Fitting a nanobody against a strand edge and a greasy helix

How does a protein grip a surface that is part exposed backbone and part oil? The site here pairs a β-strand edge, which offers hydrogen bonds, with a helix face rich in nonpolar side chains, and charged residues lie around the rim. It belongs to a DNA methylase adenine-specific domain-containing protein, of which this sequence may be a single domain. The binder was a 116-residue nanobody, numbered sequentially along its chain rather than by an antibody convention.

Target sequence: MKRDFALIKPNAETGEHEVMTITLFDNPTEADMAARAIYGATAYAKESSQYDVQLPAIVKEGTFYNYKMKELRGEDGKLSFVRVGETPAEYIPTPAEQIAELKKRNEELEEVLDQLVLKSLGGA

Starting nanobody: EVQLVESGGGQVETGGSLRLSCQASGSIFSDLAMAWFRQRPGKEREFVATISPDSGTTTYGSSVKGRFTISRDNAKSTVYLQMNSLKPEDTAVYYCYAYEKGVNSWGQGTQVTVSS

Modelled complex:
């Protein structure tokens, strides 16, 4: 099954690992080979299917970060954009993870309800 | 900047062949990394093939390896995708892509339809 991979190129001037494109690949080896063929020997791929990566973005310490951009309007009405920071790309849980989290929350709610019932009966 | 124009798309029967072309302008072609991507109906864009600048190194997606061949003609500033043994699952819009000095350039896409 194909998965989303970010193709990443280190920027020699800034040291930042810039995400160049995101596309579907069959496996990580294919993605790495494509990254090097397109962007050069220092480029690599990182699976991005479980993160909401939105270009422009970078990888920093193994984590995807999306740039925060601010729209500026010039004197002539032209739009420009300035980078004002970055935030970690939001994690996208799998359906199995979502089900597991809901089961855990349901168990916690059942325990709270049991305690409330016991308090009501004990008062009796 | 780099302008990309695809051509050669169309309809073809299963088992048939088709050759896509992409002509680049606005840059020194031999400095460009060139690639093909495709977007199947209702799917995200996926990698098909790439050819590195000057080295002639090629890489293929597993679903097309052995059936598709990417090549380039630097004198004509053109990259080609020869598609053989076509299957219905190859039906997609095929996009030409070029990379140069931090800039990604995409073509408009050309439709390939493979009928059973």
């Amino acid at each position: 099954m194909k998965r989303d991979f970010a193709l990443i190129k280190p920027n020699a001037e800034t040291g930042e690992h810039e995400v160049m494109t995101i596309t579907l690949f069959d496996n990580p080896t294919e993605a790495d080979m494509a990254a090097r063929a397109i962007y050069g020997a220092t480029a690599y791929a990182k699976e991005s299917s479980q993160y909401d990566v939105q270009l422009p973005a970078i990888v920093k310490e193994g984590t995807f970060y999306n740039y925060k951009m601010k729209e500026l309007r010039g004197e002539d009405g032209k739009l420009s954009f300035v980078r004002v920071g970055e935030t970690p790309a939001e994690y996208i849980p799998t359906p199995a993870e979502q089900i597991a989290e809901l089961k855990k929350r349901n168990e916690e709610l059942e325990e709270v309800l049991d305690q409330l019932v016991l308090k009501s009966l004990g008062g009796a | 900047e780099v302008q990309l124009v695809e051509s050669g798309g169309g309809q073809v029967e299963t088992g048939g062949s088709l050759r896509l072309s992409c002509q680049a302008s606005g840059s020194i072609f031999s400095d460009l990394a060139m690639a093909w991507f495709r977007q199947r109906p209702g799917k995200e864009r996926e990698f098909v093939a790439t050819i590195s600048p000057d080295s002639g190194t090629t890489t293929y997606g597993s679903s097309v390896k052995g059936r598709f061949t990417i090549s380039r003609d630097n004198a004509k500033s053109t990259v080609y995708l020869q598609m053989n043994s076509l299957k219905p699952e190859d039906t997609a819009v095929y996009y030409c892509y070029a990379y140069e000095k931090g800039v990604n350039s995409w073509g408009q896409g050309t439709q390939v339809t493979v009928s059973s």

Every structure here, and every gain, loss or tie, was computed rather than measured.

In the starting model, the nanobody's framework residues Arg45 and Phe47 made backbone hydrogen bonds with the target's Leu24, and its Glu46 formed a salt bridge with the target's Lys2. Its binding loops, CDR2 and CDR3 in particular, lay along the target helix that carries Met33, Ala34, Ala37, Ile38 and Tyr39, with CDR3 also reaching Met20 on a strand. Each step below was applied to the best design so far, and all swaps were in the nanobody.

Step 1. Tyr99→Arg, in CDR3, underperformed the starting design in silico by a wide margin. The tyrosine had nestled among the target's Lys9, Met20, Ile38 and Tyr39, whereas the arginine variant had no dependable predicted placement. Losing a broad ring from this largely nonpolar spot probably hurt, and a positive charge near Lys9 may have added to the cost.

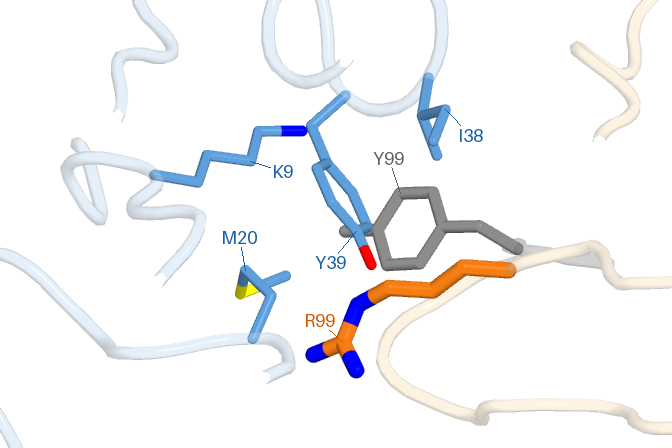
Tyr99→Arg beside the target's Lys9, Met20, Ile38 and Tyr39, with the old side chain gray, the new one orange and target residues blue. These views use one predicted model apiece and draw its polar contacts as dashes; the description keeps to bonds found in a majority of the models.

Step 2. Thr50→Tyr, in CDR2, also underperformed badly. The small threonine had rested against the target's Ile38, and with tyrosine the modelled binding arrangement became uncertain. A large ring may not fit so close to the helix.

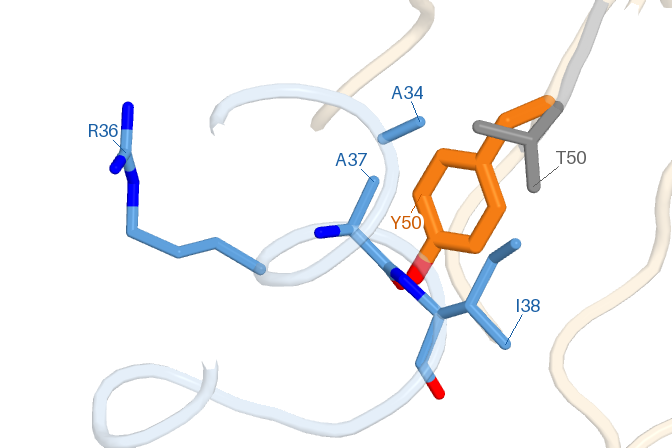
Thr50→Tyr, overlaid on the earlier pose, near the target's Ala34, Arg36, Ala37 and Ile38.

Step 3. Ala33→Val, in CDR1, underperformed heavily in silico. Alanine's methyl group had touched the target's Ile38, but the valine variant could not be placed reliably. Valine adds just two carbons, which suggests there was very little spare room.

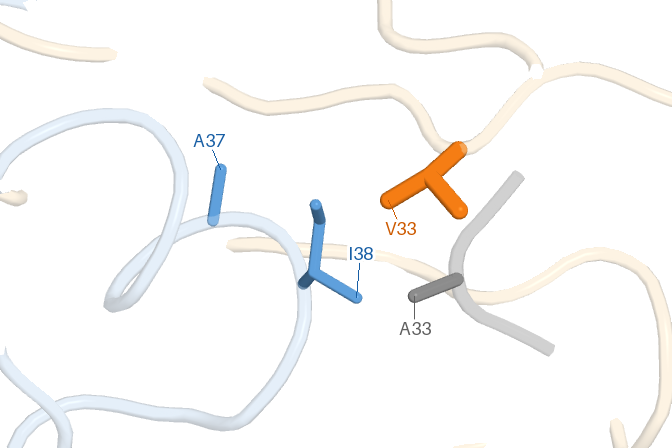
Ala33→Val next to the target's Ala37 and Ile38.

Step 4. With Ala33→Leu, the design again greatly underperformed the start. No trustworthy complex emerged to show what replaced alanine's contact with the target's Ile38. Leucine is a natural chemical partner for isoleucine, so size was the likelier problem.

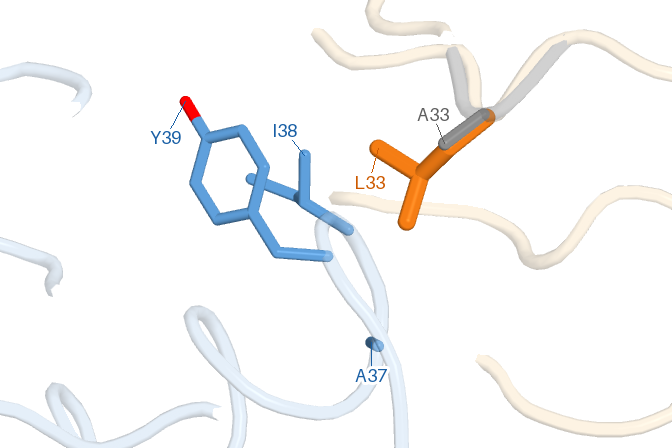
Ala33→Leu, overlaid on the earlier pose, with the target's Ala37, Ile38 and Tyr39.

Step 5. Tyr99→Asp underperformed by a long way, and its position on the target was unresolved. Aspartate could in principle pair with the target's Lys9, but it is too short and polar to cover Met20, Ile38 and Tyr39 as the ring had. Neither sign of charge had substituted for tyrosine.

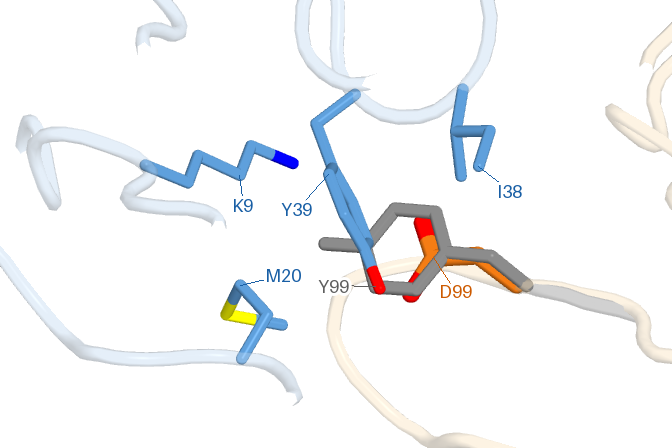
Tyr99→Asp among the target's Lys9, Met20, Ile38 and Tyr39.

Step 6. Tyr99→Leu sharply underperformed in silico. The ring's contacts from the target's Lys9 across to Tyr39 gave way to an uncertain complex. Nonpolar character alone was apparently insufficient, perhaps because leucine lacks tyrosine's reach and flat face.

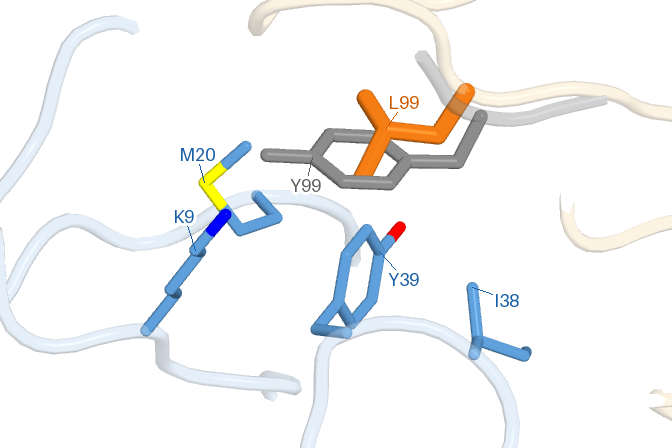
Tyr99→Leu with the target's Lys9, Met20, Ile38 and Tyr39.

Step 7. Gly102→Pro, in CDR3, produced a design that far underperformed the start. The glycine had only grazed the target's Met20, so lost contact hardly explains why the variant found no clear placement. Proline restricts backbone angles that glycine leaves free, and it may have distorted the loop that carries Tyr99.

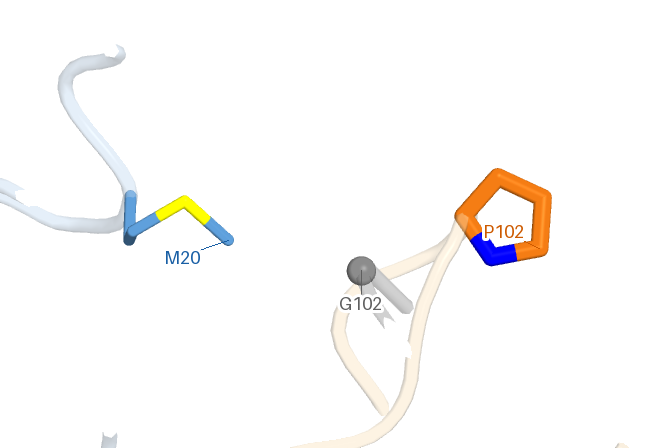
Gly102→Pro, overlaid on the earlier pose, near the target's Met20.

Step 8. Ser52→Asp, in CDR2, underperformed severely. Serine had made only glancing contact with the target's Ala37, and the aspartate variant yielded no convincing complex. A carboxylate is costly to strip of water, and a neighbouring methyl group would offer nothing in return.

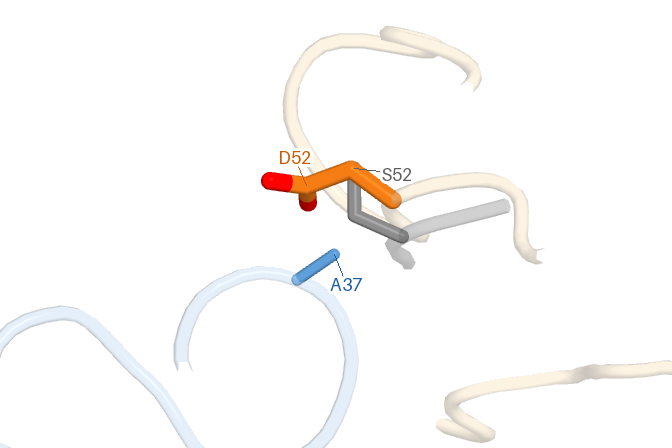
Ser52→Asp, overlaid on the earlier pose, beside the target's Ala37.

Step 9. Thr59→Ile, in CDR2, outperformed the start in silico and became the best design so far. Both side chains leaned on the target's Met33, so the partner stayed the same. Isoleucine keeps threonine's branched shape but replaces the hydroxyl with an ethyl group, which plausibly suits methionine better.

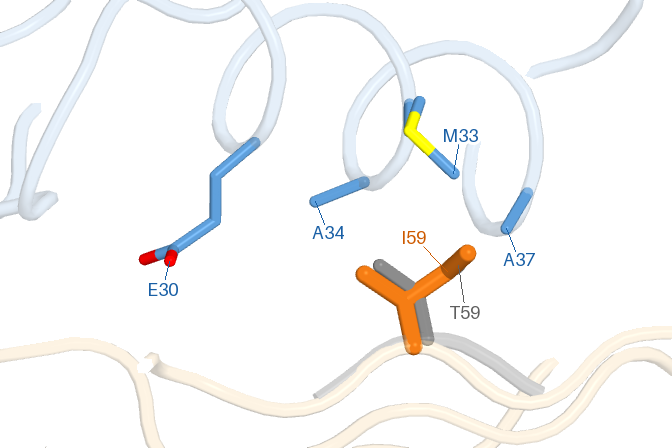
Thr59→Ile against the target's Glu30, Met33, Ala34 and Ala37.

Step 10. Tyr99→Met, made with Ile59 in place, underperformed the best design so far by a large margin. Tyrosine had still been spanning the target's Lys9, Met20, Ile38 and Tyr39, while the methionine variant had no secure placement. A long, flexible chain seemed to be a poor stand-in for a rigid ring.

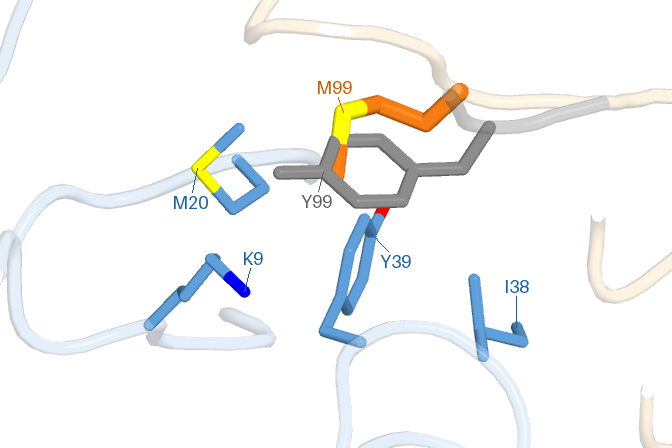
Tyr99→Met amid the target's Lys9, Met20, Ile38 and Tyr39.

Step 11. Asn104→Arg, in CDR3, greatly underperformed in silico. The asparagine had been hydrogen-bonded to the target's Met20 backbone at the start, but in the Ile59 design it merely brushed Met20 and Tyr39. With arginine, the whole binding arrangement was in doubt. Its length or charge may have been unwelcome, though the contacts cannot say which.

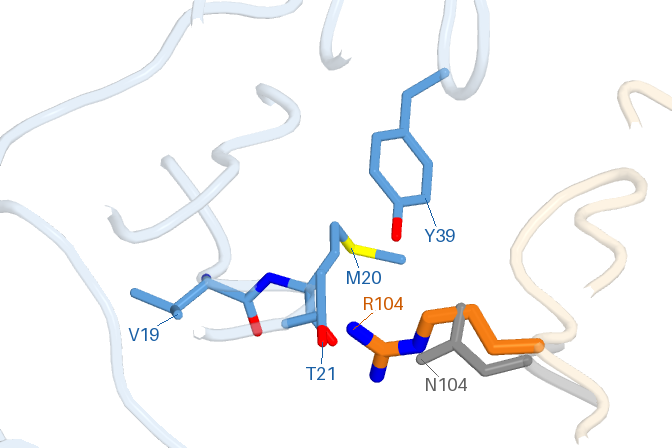
Asn104→Arg, overlaid on the earlier pose, with the target's Val19, Met20, Thr21 and Tyr39.

Step 12. Tyr99→Leu, now on the Ile59 background, again underperformed heavily. This time there was a complex to inspect, in which leucine kept the target's Tyr39 but lost Lys9, Met20 and Ile38. The nanobody's Ile59 picked up the target's Ala34, but Arg45 lost its backbone hydrogen bond with Leu24, and Ser62 let go of Asp26. The ring may therefore help to seat distant parts of the interface.

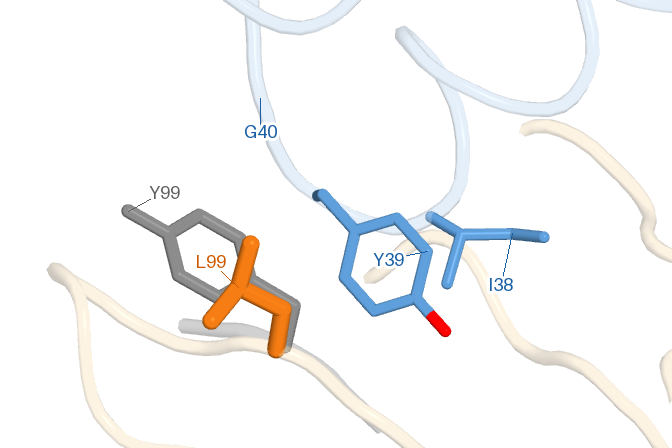
Tyr99→Leu near the target's Ile38, Tyr39 and Gly40, with the old binder overlaid on the new pose.

Step 13. Tyr97→Thr, in CDR3, far underperformed the best design so far. Tyrosine had lain against the target's Tyr39 and hydrogen-bonded to it, while threonine made no lasting contact. The nanobody shifted, with its Phe37 moving from the target's Thr23 to Thr21 and its Ala33 leaving Ile38. A hydroxyl on so short a side chain presumably could not span the gap that the ring had filled.

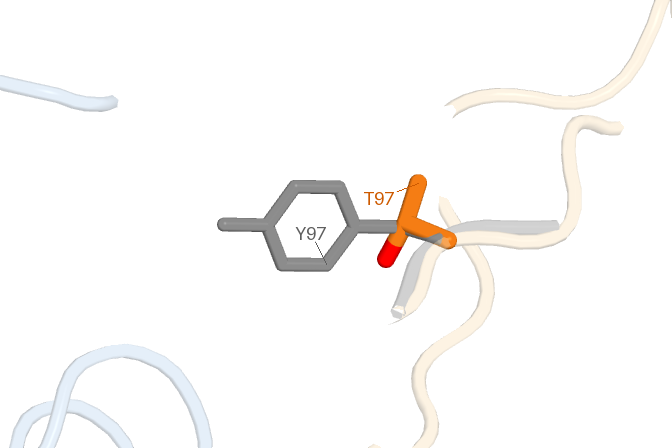
Tyr97→Thr, with the old binder overlaid on the new pose and no target residue near enough to draw.

Step 14. Asn104→Gln outperformed the Ile59 design in silico and was carried forward. Where asparagine had only skimmed the surface, glutamine hydrogen-bonded to the backbone of the target's Met20 and settled against that residue. The nanobody's Ile59 also gained contact with the target's Ala34. One extra methylene apparently brought the neutral amide within comfortable reach, without arginine's bulk or charge.

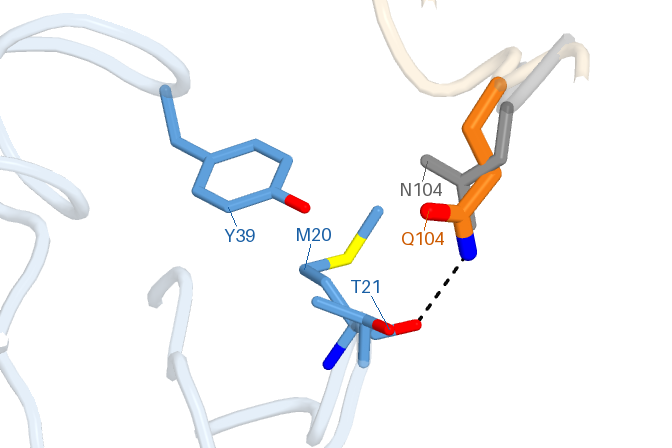
Asn104→Gln beside the target's Met20, Thr21 and Tyr39.

Step 15. Ala33→Ser and Tyr99→Asn together underperformed the best design so far. Serine traded contact with the target's Ile38 for a hydrogen bond to the Ala37 backbone, and asparagine traded tyrosine's broad coverage for one to the Ile38 backbone. The nanobody slid, with its Phe37 leaving the target's Thr23 for Thr21 and Ile38. The new bonds seem not to have repaid the lost packing, although neither swap can be blamed separately.

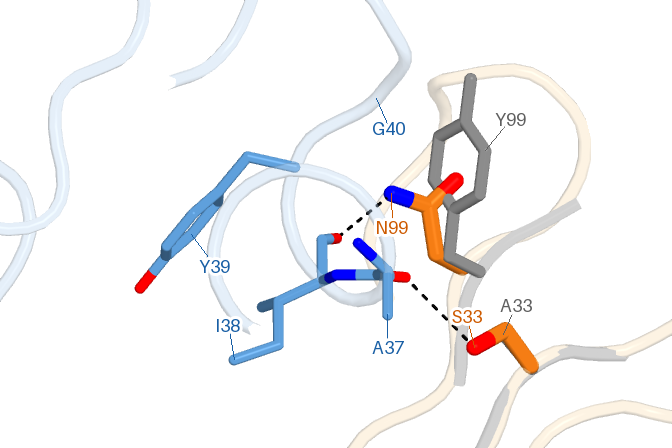
Ala33→Ser and Tyr99→Asn with the target's Ala37, Ile38, Tyr39 and Gly40, the old binder overlaid on the new pose.

Step 16. Pairing Ala33→Phe with Thr50→Tyr underperformed drastically in silico. Both original residues had touched the target's Ile38, with threonine also meeting Ala34, and the double variant had no credible placement. Crowding is a reasonable guess, since enlarging either position alone had already been costly.

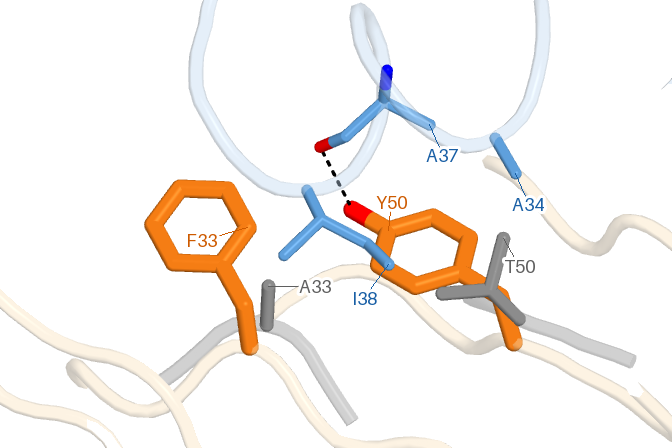
Ala33→Phe and Thr50→Tyr facing the target's Ala34, Ala37 and Ile38.

Step 17. Tyr99→Ala underperformed the best design so far by a wide gap, leaving the complex poorly defined. A methyl group cannot bridge the target's Lys9, Met20, Ile38 and Tyr39. Even with Ile59 and Gln104 present, the predicted interface appeared to depend on the ring.

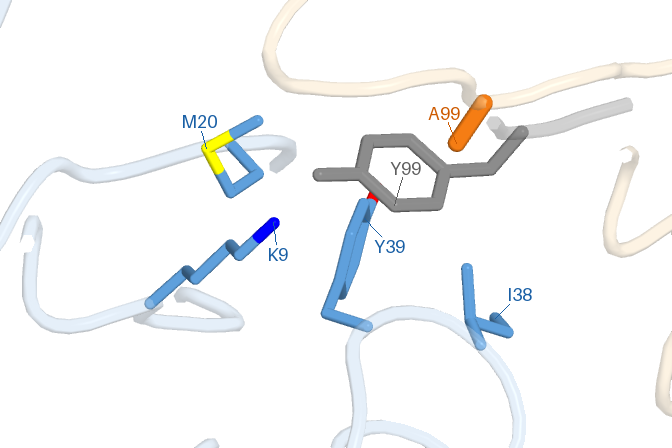
Tyr99→Ala with the target's Lys9, Met20, Ile38 and Tyr39.

Step 18. Thr50→Val plus Ile59→Trp, both in CDR2, underperformed in silico. Valine kept the target's Ile38 but exchanged Ala34 for Ala37, while tryptophan kept Met33 but exchanged Ala34 for Glu30. The nanobody's Ser62 also moved a hydrogen bond from the target's Glu30 to Asp26. Loosening the fit around Ala34 may have mattered, but the two swaps' effects cannot be separated.

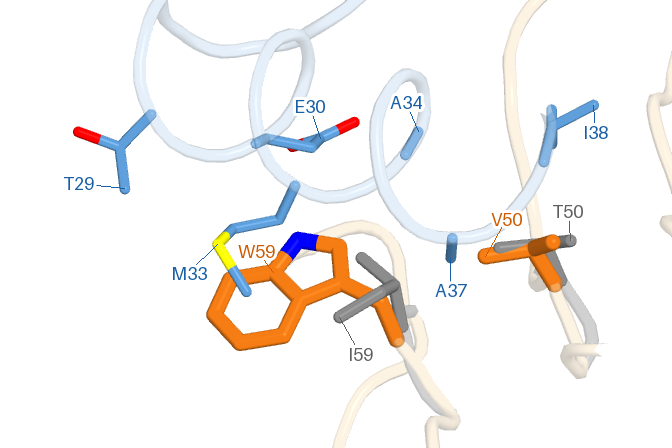
Thr50→Val and Ile59→Trp along the target's Glu30, Met33, Ala34, Ala37 and Ile38.

Step 19. Ser52→Ala and Tyr97→Phe together outperformed the best design so far in silico, and both were kept. Alanine sat snugly against the target's Ala37, which serine had scarcely reached. Phenylalanine gave up the hydrogen bond to the target's Tyr39 and leaned on Ile38 instead, while the nanobody's Gln104 now touched and hydrogen-bonded to Tyr39. Shedding hydroxyls near a nonpolar helix face plausibly helped, though the credit belongs to the pair.

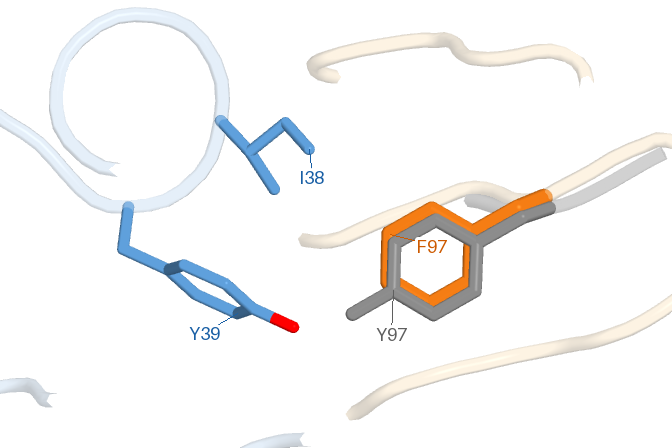
Tyr97→Phe next to the target's Ile38 and Tyr39.

That design was the best overall. Carrying Ser52→Ala, Thr59→Ile, Tyr97→Phe and Asn104→Gln, it far outperformed the start in silico, and its interface was predicted with confidence.

Final nanobody: EVQLVESGGGQVETGGSLRLSCQASGSIFSDLAMAWFRQRPGKEREFVATIAPDSGTTIYGSSVKGRFTISRDNAKSTVYLQMNSLKPEDTAVYYCFAYEKGVQSWGQGTQVTVSS

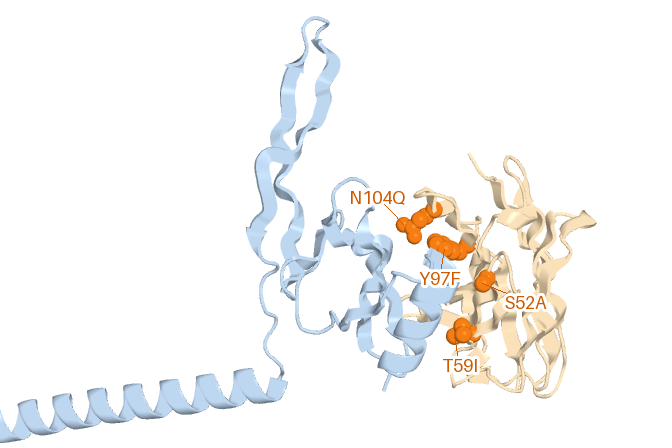
The final complex, with the target pale blue, the nanobody pale orange and the side chains that differ from the start as orange spheres.

So what does this target want from a binder? The predictions favor tyrosine at nanobody position 99, spanning the target's Lys9, Met20, Ile38 and Tyr39, and a ring at 97, where phenylalanine served in the best design. Along the helix they favor small residues, with alanine at 33 and threonine at 50 against the target's Ile38, and alanine at 52 against Ala37. Position 59 suited a medium, branched hydrophobe over the target's Met33 and Ala34, and 104 suited a neutral amide long enough to reach the Met20 backbone. The nanobody's framework residues Phe37, Glu44 through Phe47 and Ser62 held the strand edge and its surroundings in the final model, but they were never varied.

The predictions argue against added bulk at 33 or 50, losing the ring at 97 or 99, proline at 102, and the charged residues tried at 52, 99 and 104. What they favored were small refinements of shape and polarity around contacts that were already there.